Side-chain swaps in a minibinder against a Streptomyces DUF6197 family protein

Target, possibly one domain of the full protein: MTPEEIDSQARQALLDAAEVIGRDGWHQGAYYSGHTYGPEADGTEAALHAPVCAIGSIRRALWGEACVPLRIWGSPQVRVALHAEKLLGDHVGACVPDWNDKRERTAEDVILAMKQTAHGE

Starting binder, 84 residues: EEFDLKDLLELFKELAKRTSDKEARKIIKSAISALKGKELDKKTFKKAKKLFKQAEKLYSKSGNPYYVDDMVSLIYLYIRIAER

Backbone model:
Amino acid sequence: MTPEEIDSQARQALLDAAEVIGRDGWHQGAYYSGHTYGPEADGTEAALHAPVCAIGSIRRALWGEACVPLRIWGSPQVRVALHAEKLLGDHVGACVPDWNDKRERTAEDVILAMKQTAHGE
Amino acid sequence: EEFDLKDLLELFKELAKRTSDKEARKIIKSAISALKGKELDKKTFKKAKKLFKQAEKLYSKSGNPYYVDDMVSLIYLYIRIAER
């Protein structure tokens, strides 16, 4: 994939991630509500629909899960997700997990930031 | 389907930029250093296993699963590649 294709797909992934948050709910503290160490739970029906943080929503938008399955690490979609996260972090001026997890943060803040980032605002 | 050491090195470099956890960054930099010039041999396998133990210890102490979780996954892939 060219850099231009990655950038375009990353901006679309941010729009799709905003819809994921609206659909499934927003989470702070982990990629998804109920996330613990270890990959075995990540693909369960509960985990696939649990509330997600900003990064988890980008990932779910791209490959259906809030974490990265081992088979996905080699996919071009991982570069798209990493770029989407970078674009969002640049827009909000902070490390995305830290920004997502601020006590005063709201789901609406995250949705708006993703839409603004996708549109280059 | 083939995930090689060059791909893994690139991903570790991306994680190093993003993590705010200083201990995680040290582990990731050790993985980067180990990957840079390497044939896959017994030394590579031993180093990958040592890094995995360090990463799991950090995760058990950490209240922040972000990137630390991803680091553990990538070190596991490092072990998988080293076994080939």

The site spans target helices and loops. Binder helix 1 lies against the target's Arg79, Leu82 and Glu85, and helix 3 meets its Tyr37. The binder loop at positions 65–67 reaches target Tyr31, Pro97 and Asp101, while helix 4 faces target Arg59, Leu70 and Trp73. All structures and binding effects here are computed, and none has been tested experimentally. Each mutant is made from, and compared with, the best design so far, called the template.

1. E14K with L77Y is predicted to weaken binding greatly. In binder helix 1, Glu14 rests on target Leu82, whereas lysine only grazes target Glu85. In helix 4, Tyr77 keeps the leucine's contact with target Trp73 but not with Leu70. The binder shifts, and its Arg18 loses its hold on target Leu82 and Glu85. Either swap could be responsible, and neither is kept.

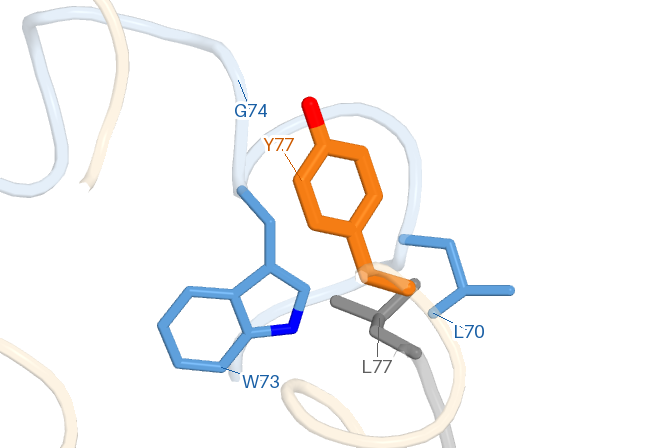
L77Y near target Leu70, Trp73 and Gly74, with the old side chain gray, the new one orange and target residues blue. Only one of the repeated predictions is pictured each time, with dashes for its possible hydrogen bonds; the text counts only contacts that most of the models share.

2. D69P with V72P is predicted to be very harmful. Both lie in binder helix 4, where Asp69 touches target His35 and Val72 has no stable partner. The mutant cannot be placed reliably on the target. Proline lacks a backbone amide hydrogen and may distort this helix.

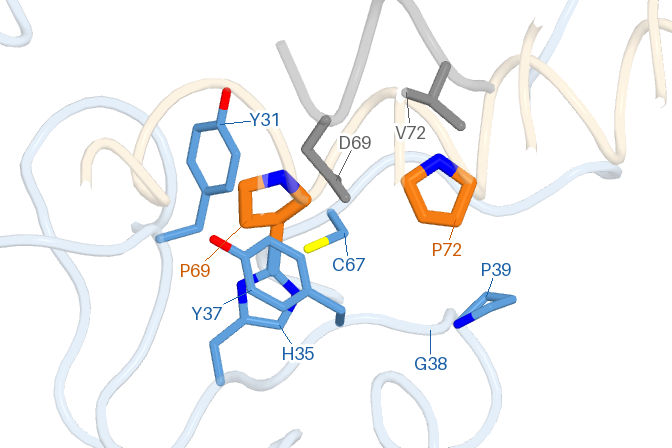
D69P and V72P with target Tyr31, His35, Tyr37, Gly38, Pro39 and Cys67.

3. L74V is predicted to impair binding. Like the leucine, valine in binder helix 4 meets target Trp73, but binder Leu77 loses contact with target Leu70. A shorter, β-branched side chain probably seats the helix less well.

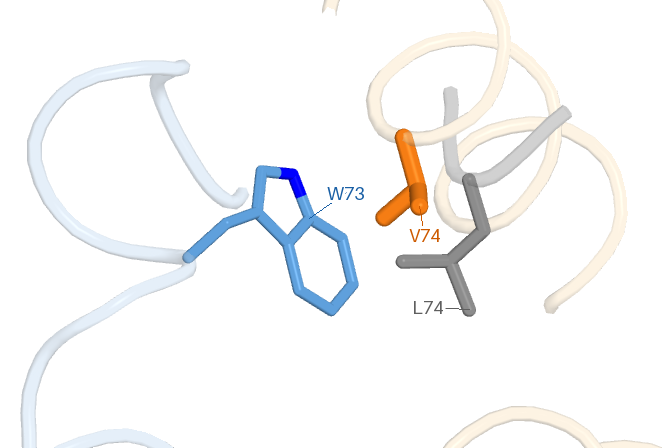
L74V beside target Trp73.

4. E56Y is predicted to be harmless, though no improvement. Glu56 in binder helix 3 hydrogen-bonds to target Tyr37, and the tyrosine finds no lasting contact. That bond therefore seems dispensable, and the template is unchanged.

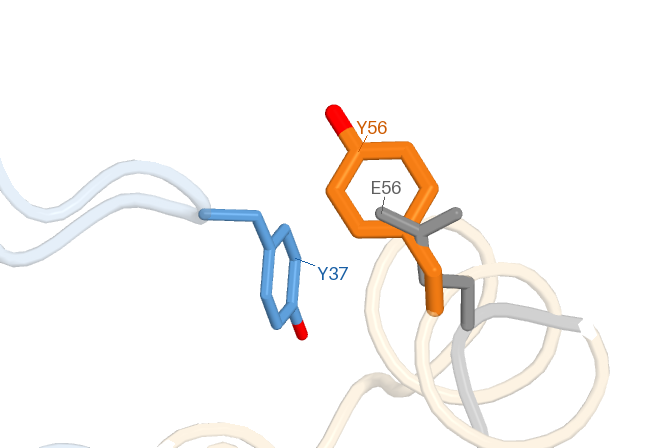
E56Y beside target Tyr37.

5. Together, F52L and P65Q are predicted to leave binding about the same. Position 52 in binder helix 3 has no regular target partner with either residue. In the loop, glutamine gives up the proline's packing against target Ala30 and His35, while binder Ser73 gains a hydrogen bond to target Trp73. The swaps are not retained.

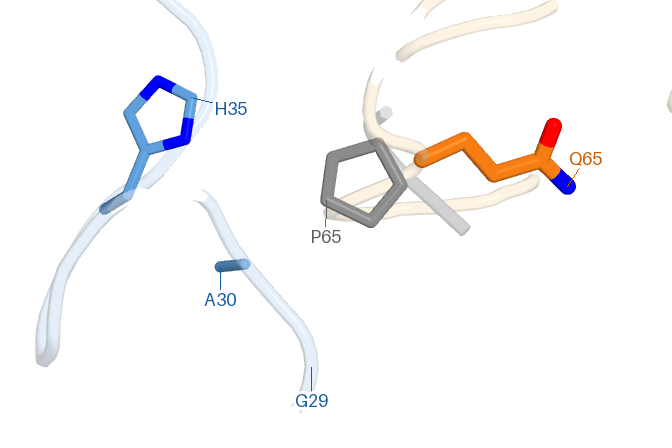
P65Q near target Gly29, Ala30 and His35.

6. P65K is predicted to strengthen binding. The loop proline lies against target Ala30 and His35, yet lysine merely brushes His35, so the contacts do not explain the gain. A positive charge might suit the acidic target surface nearby. This mutant becomes the template.

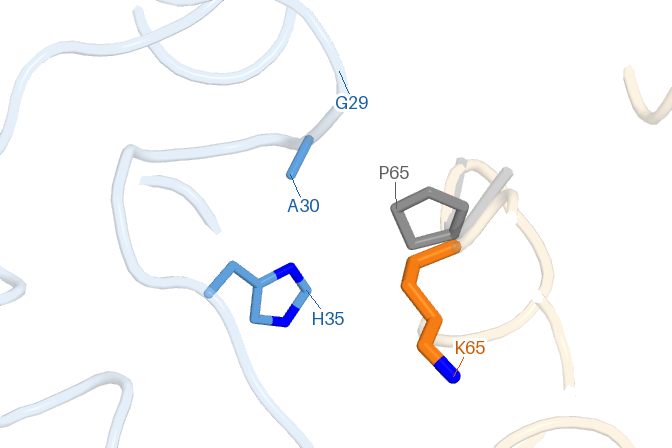
P65K near target Gly29, Ala30 and His35.

7. Combining E14D and Y67H is predicted to be harmful. The shorter Asp14 in binder helix 1 hardly reaches target Leu82. In the loop, His67 retains the tyrosine's hydrogen bond to target Glu85 and contact with Pro97, but loses its packing on Ile55 and Glu85. The backbone hydrogen bond to target Tyr31 passes to binder Tyr66. Poorer packing at either position could account for the decline.

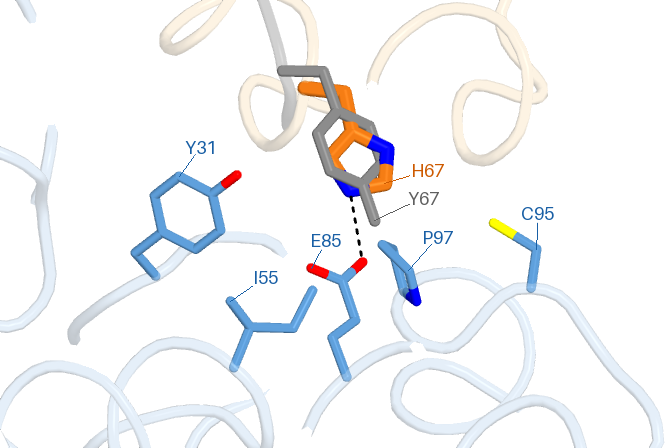
Y67H among target Tyr31, Ile55, Glu85, Cys95 and Pro97.

8. Y66H with D69F is predicted to weaken binding. Tyr66 in the binder loop hydrogen-bonds to target Asp101 and the backbone of Gly29 and Ala30. Histidine loses these bonds, though it still lies against target Ala30, Tyr31, Cys53 and Pro97. In helix 4, Phe69 removes a negative charge near target Asp42 and adds packing on Tyr31, Tyr37 and Cys67. The polar losses may outweigh that gain, but the swaps are not tested separately.

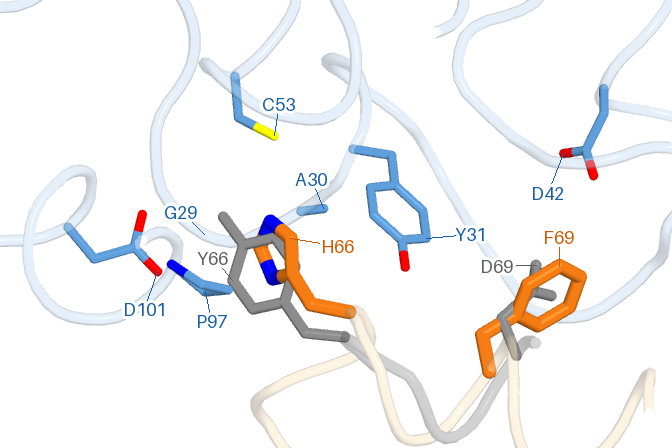
Y66H and D69F with target Gly29, Ala30, Tyr31, Asp42, Cys53, Pro97 and Asp101.

9. The pair D70S and L74I is predicted to impair binding severely. In binder helix 4, Asp70 forms a salt bridge with target Arg59 and a hydrogen bond to Tyr31, while Leu74 rests on target Trp73. No dependable binding mode emerges for the mutant. Serine cannot supply the charge and isoleucine, like valine, is β-branched, so either may be at fault.

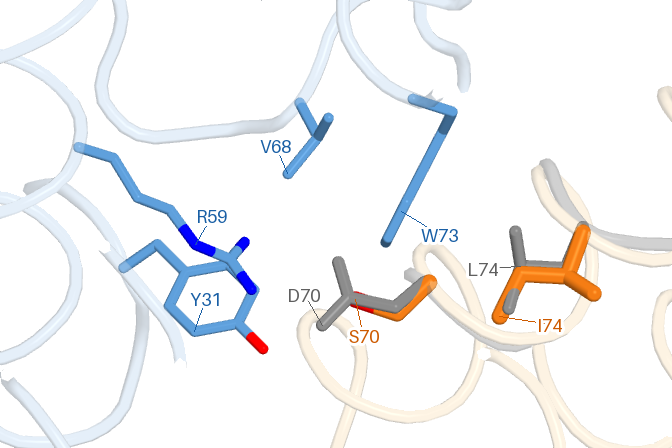
D70S and L74I, overlaid on the template's pose, with target Tyr31, Arg59, Val68 and Trp73.

10. E1Q with F3P is predicted to be helpful. At the binder's N-terminus, Glu1 has no settled contact, whereas Gln1 lies on target Gly74 and forms backbone-to-backbone hydrogen bonds with Arg71 and Gly74. Pro3 packs against target Trp73 and Gly74, as the phenylalanine does. Removing a charge and stiffening the chain may help this end settle, though the credit cannot be divided. Both swaps enter the template.

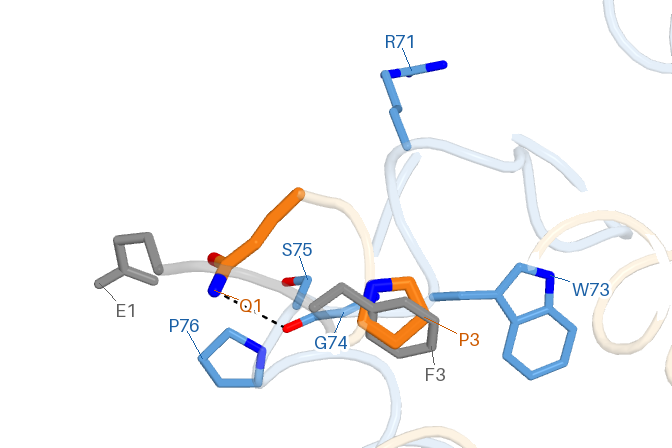
E1Q and F3P, with the old binder overlaid on the new pose, near target Arg71, Trp73, Gly74, Ser75 and Pro76.

11. S73G with Y76F is predicted to be neutral. In binder helix 4, glycine loses most of the serine's contact with target Trp73, while Phe76 meets target Leu70 as the tyrosine does. Neither hydroxyl appears essential, and the template stays.

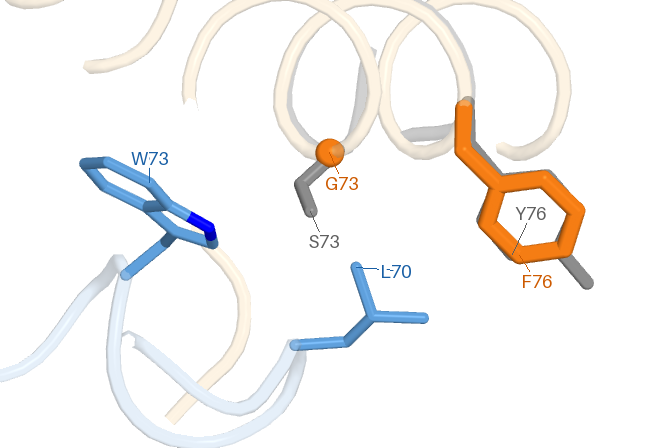
S73G and Y76F beside target Leu70 and Trp73.

12. R18S is predicted to weaken binding sharply. Arg18 in binder helix 1 lies across target Leu82 and Glu85, hydrogen-bonding to the backbone of the former and forming a salt bridge with the latter. Serine only skims target Glu85 and Cys95, and is probably too short to cover this surface.

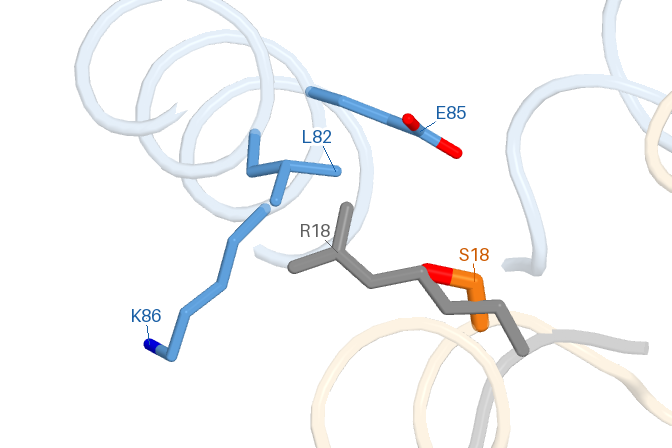
R18S near target Leu82, Glu85 and Lys86.

13. Y67N is predicted to be highly harmful. The loop tyrosine packs against target Ile55, Glu85 and Pro97 and hydrogen-bonds to Glu85, but asparagine keeps just a faint contact with target Tyr31. Binder Arg18 leaves target Leu82 for Tyr31, close to the like-charged Arg59, and binder Glu10 loses its salt bridge to target Arg79. The ring thus seems to help position helix 1 as well.

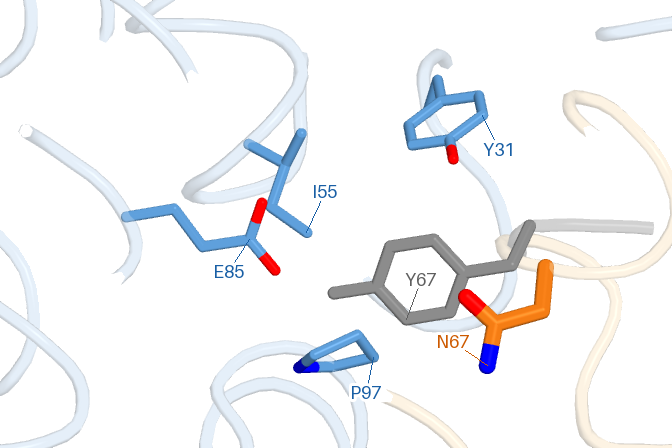
Y67N among target Tyr31, Ile55, Glu85 and Pro97.

14. With L74N, binding is predicted to be greatly impaired. A polar amide replaces the helix 4 leucine that sits on target Trp73, and the mutant has no well-defined placement. Taken with the valine result, this suggests that both the greasiness and the shape of leucine matter.

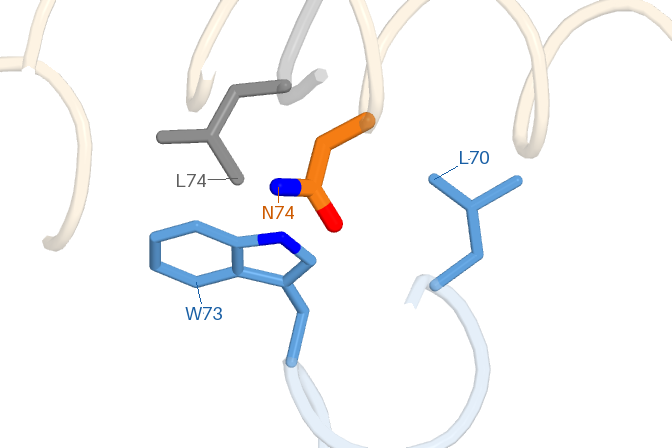
L74N, overlaid on the template's pose, with target Leu70 and Trp73.

15. Y67L is predicted to weaken binding substantially. Leucine in the binder loop keeps none of the tyrosine's contacts with target Tyr31, Ile55, Glu85 and Pro97. Binder Arg18 again moves from target Leu82 toward Tyr31 and Arg59. Hydrophobicity alone appears insufficient without the ring's reach and its hydroxyl.

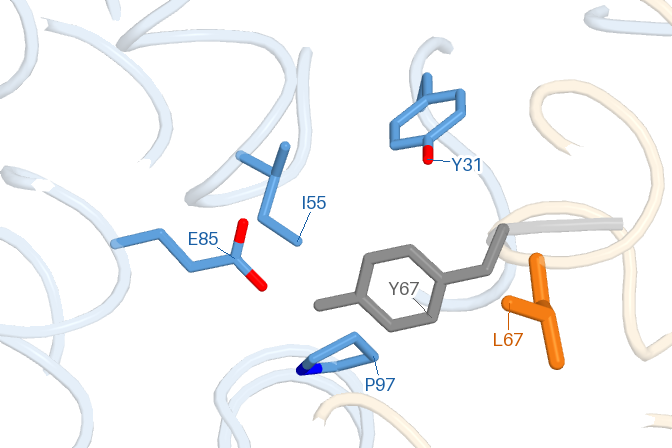
Y67L among target Tyr31, Ile55, Glu85 and Pro97.

16. E10K with R18T, both in binder helix 1, is predicted to be very harmful. Lys10 forfeits the glutamate's salt bridge to target Arg79. Thr18, like serine, loses the arginine's grip on target Leu82 and scarcely meets Glu85 and Cys95. The short residue at 18 could suffice to explain the result, leaving the cost of the charge reversal uncertain.

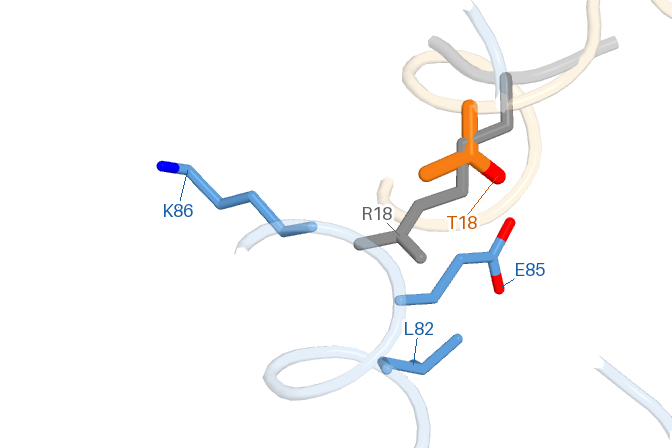
R18T near target Leu82, Glu85 and Lys86.

17. E56S with R80W is predicted to impair binding heavily. Ser56 in binder helix 3 loses the hydrogen bond to target Tyr37, and Trp80 in helix 4 loses the arginine's marginal contact with target Leu70. Binder Gln1 also gives up its backbone bonds, and Pro3 parts from target Trp73. Since E56Y loses the Tyr37 bond without predicted harm, the bulky tryptophan is the likelier cause, but it is not tested alone.

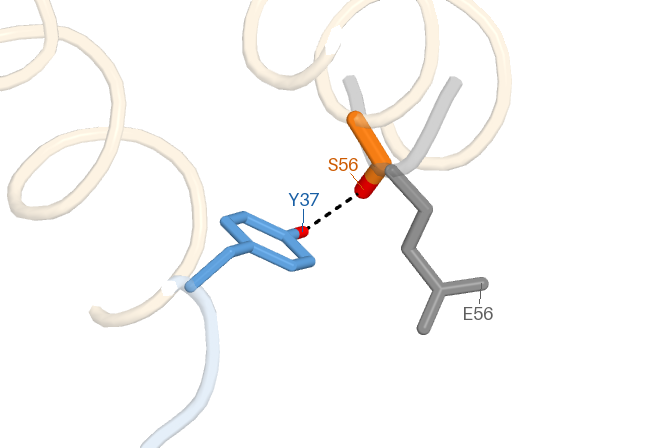
E56S beside target Tyr37.

18. R18L with Y66R is predicted to improve binding. In binder helix 1, Leu18 gives up the arginine's polar bonds but packs on target Leu82, Glu85 and Lys86, suggesting that coverage matters more here than charge. In the loop, Arg66 still lies against target Gly29, Ala30, Tyr31 and Pro97, and trades the tyrosine's hydrogen bonds for a salt bridge to Asp101. Binder Leu11, Lys17 and Ser20 gain contacts with target Arg79, Lys86 and Cys95, respectively, while binder Asp70 loses its bond to target Tyr31. Neither swap can be credited alone, and both are kept.

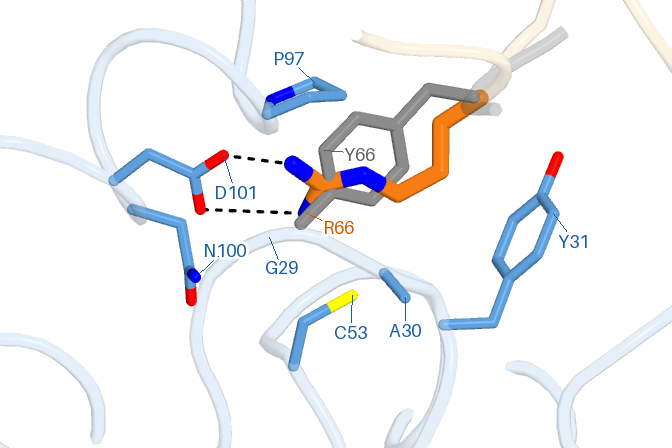
Y66R among target Gly29, Ala30, Tyr31, Cys53, Pro97, Asn100 and Asp101.

The best design carries E1Q, F3P, R18L, P65K and Y66R. It is predicted to bind far better than the starting binder, with a reliably modelled interface.

Final binder: QEPDLKDLLELFKELAKLTSDKEARKIIKSAISALKGKELDKKTFKKAKKLFKQAEKLYSKSGNKRYVDDMVSLIYLYIRIAER

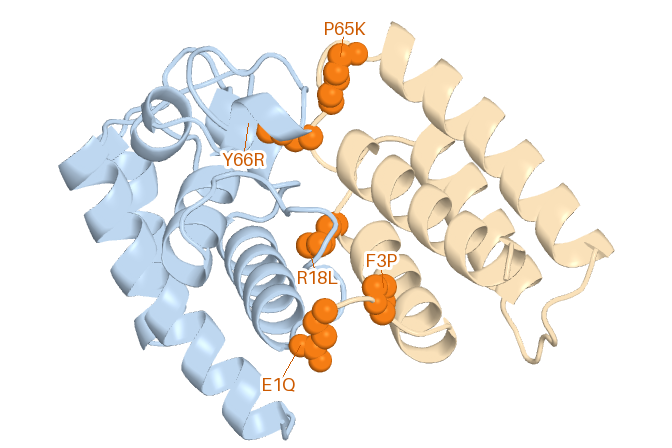
The final complex, with the target pale blue, the binder pale orange and side chains that differ from the start as orange spheres.

The predictions favor a binder anchored by Tyr67, whose ring meets target Ile55 and Pro97 while bonding to Glu85, and by Leu74 on target Trp73. Binder position 18 needs enough nonpolar length to cover target Leu82, which arginine and leucine provide. The best design also has Lys65, Arg66 paired with target Asp101, and a Gln1–Pro3 terminus lying along target Arg71–Ser75. It retains binder Asp70 opposite target Arg59, Glu10 opposite Arg79, and Glu14 and Leu77 on Leu82 and Leu70, although these four are changed only in paired swaps.

Binder positions 52, 56, 73 and 76 appear to tolerate some change. The predictions disfavor smaller or nonaromatic residues at 67, polar or β-branched residues at 74, short polar residues at 18, paired prolines in helix 4 and, less certainly, tryptophan at 80.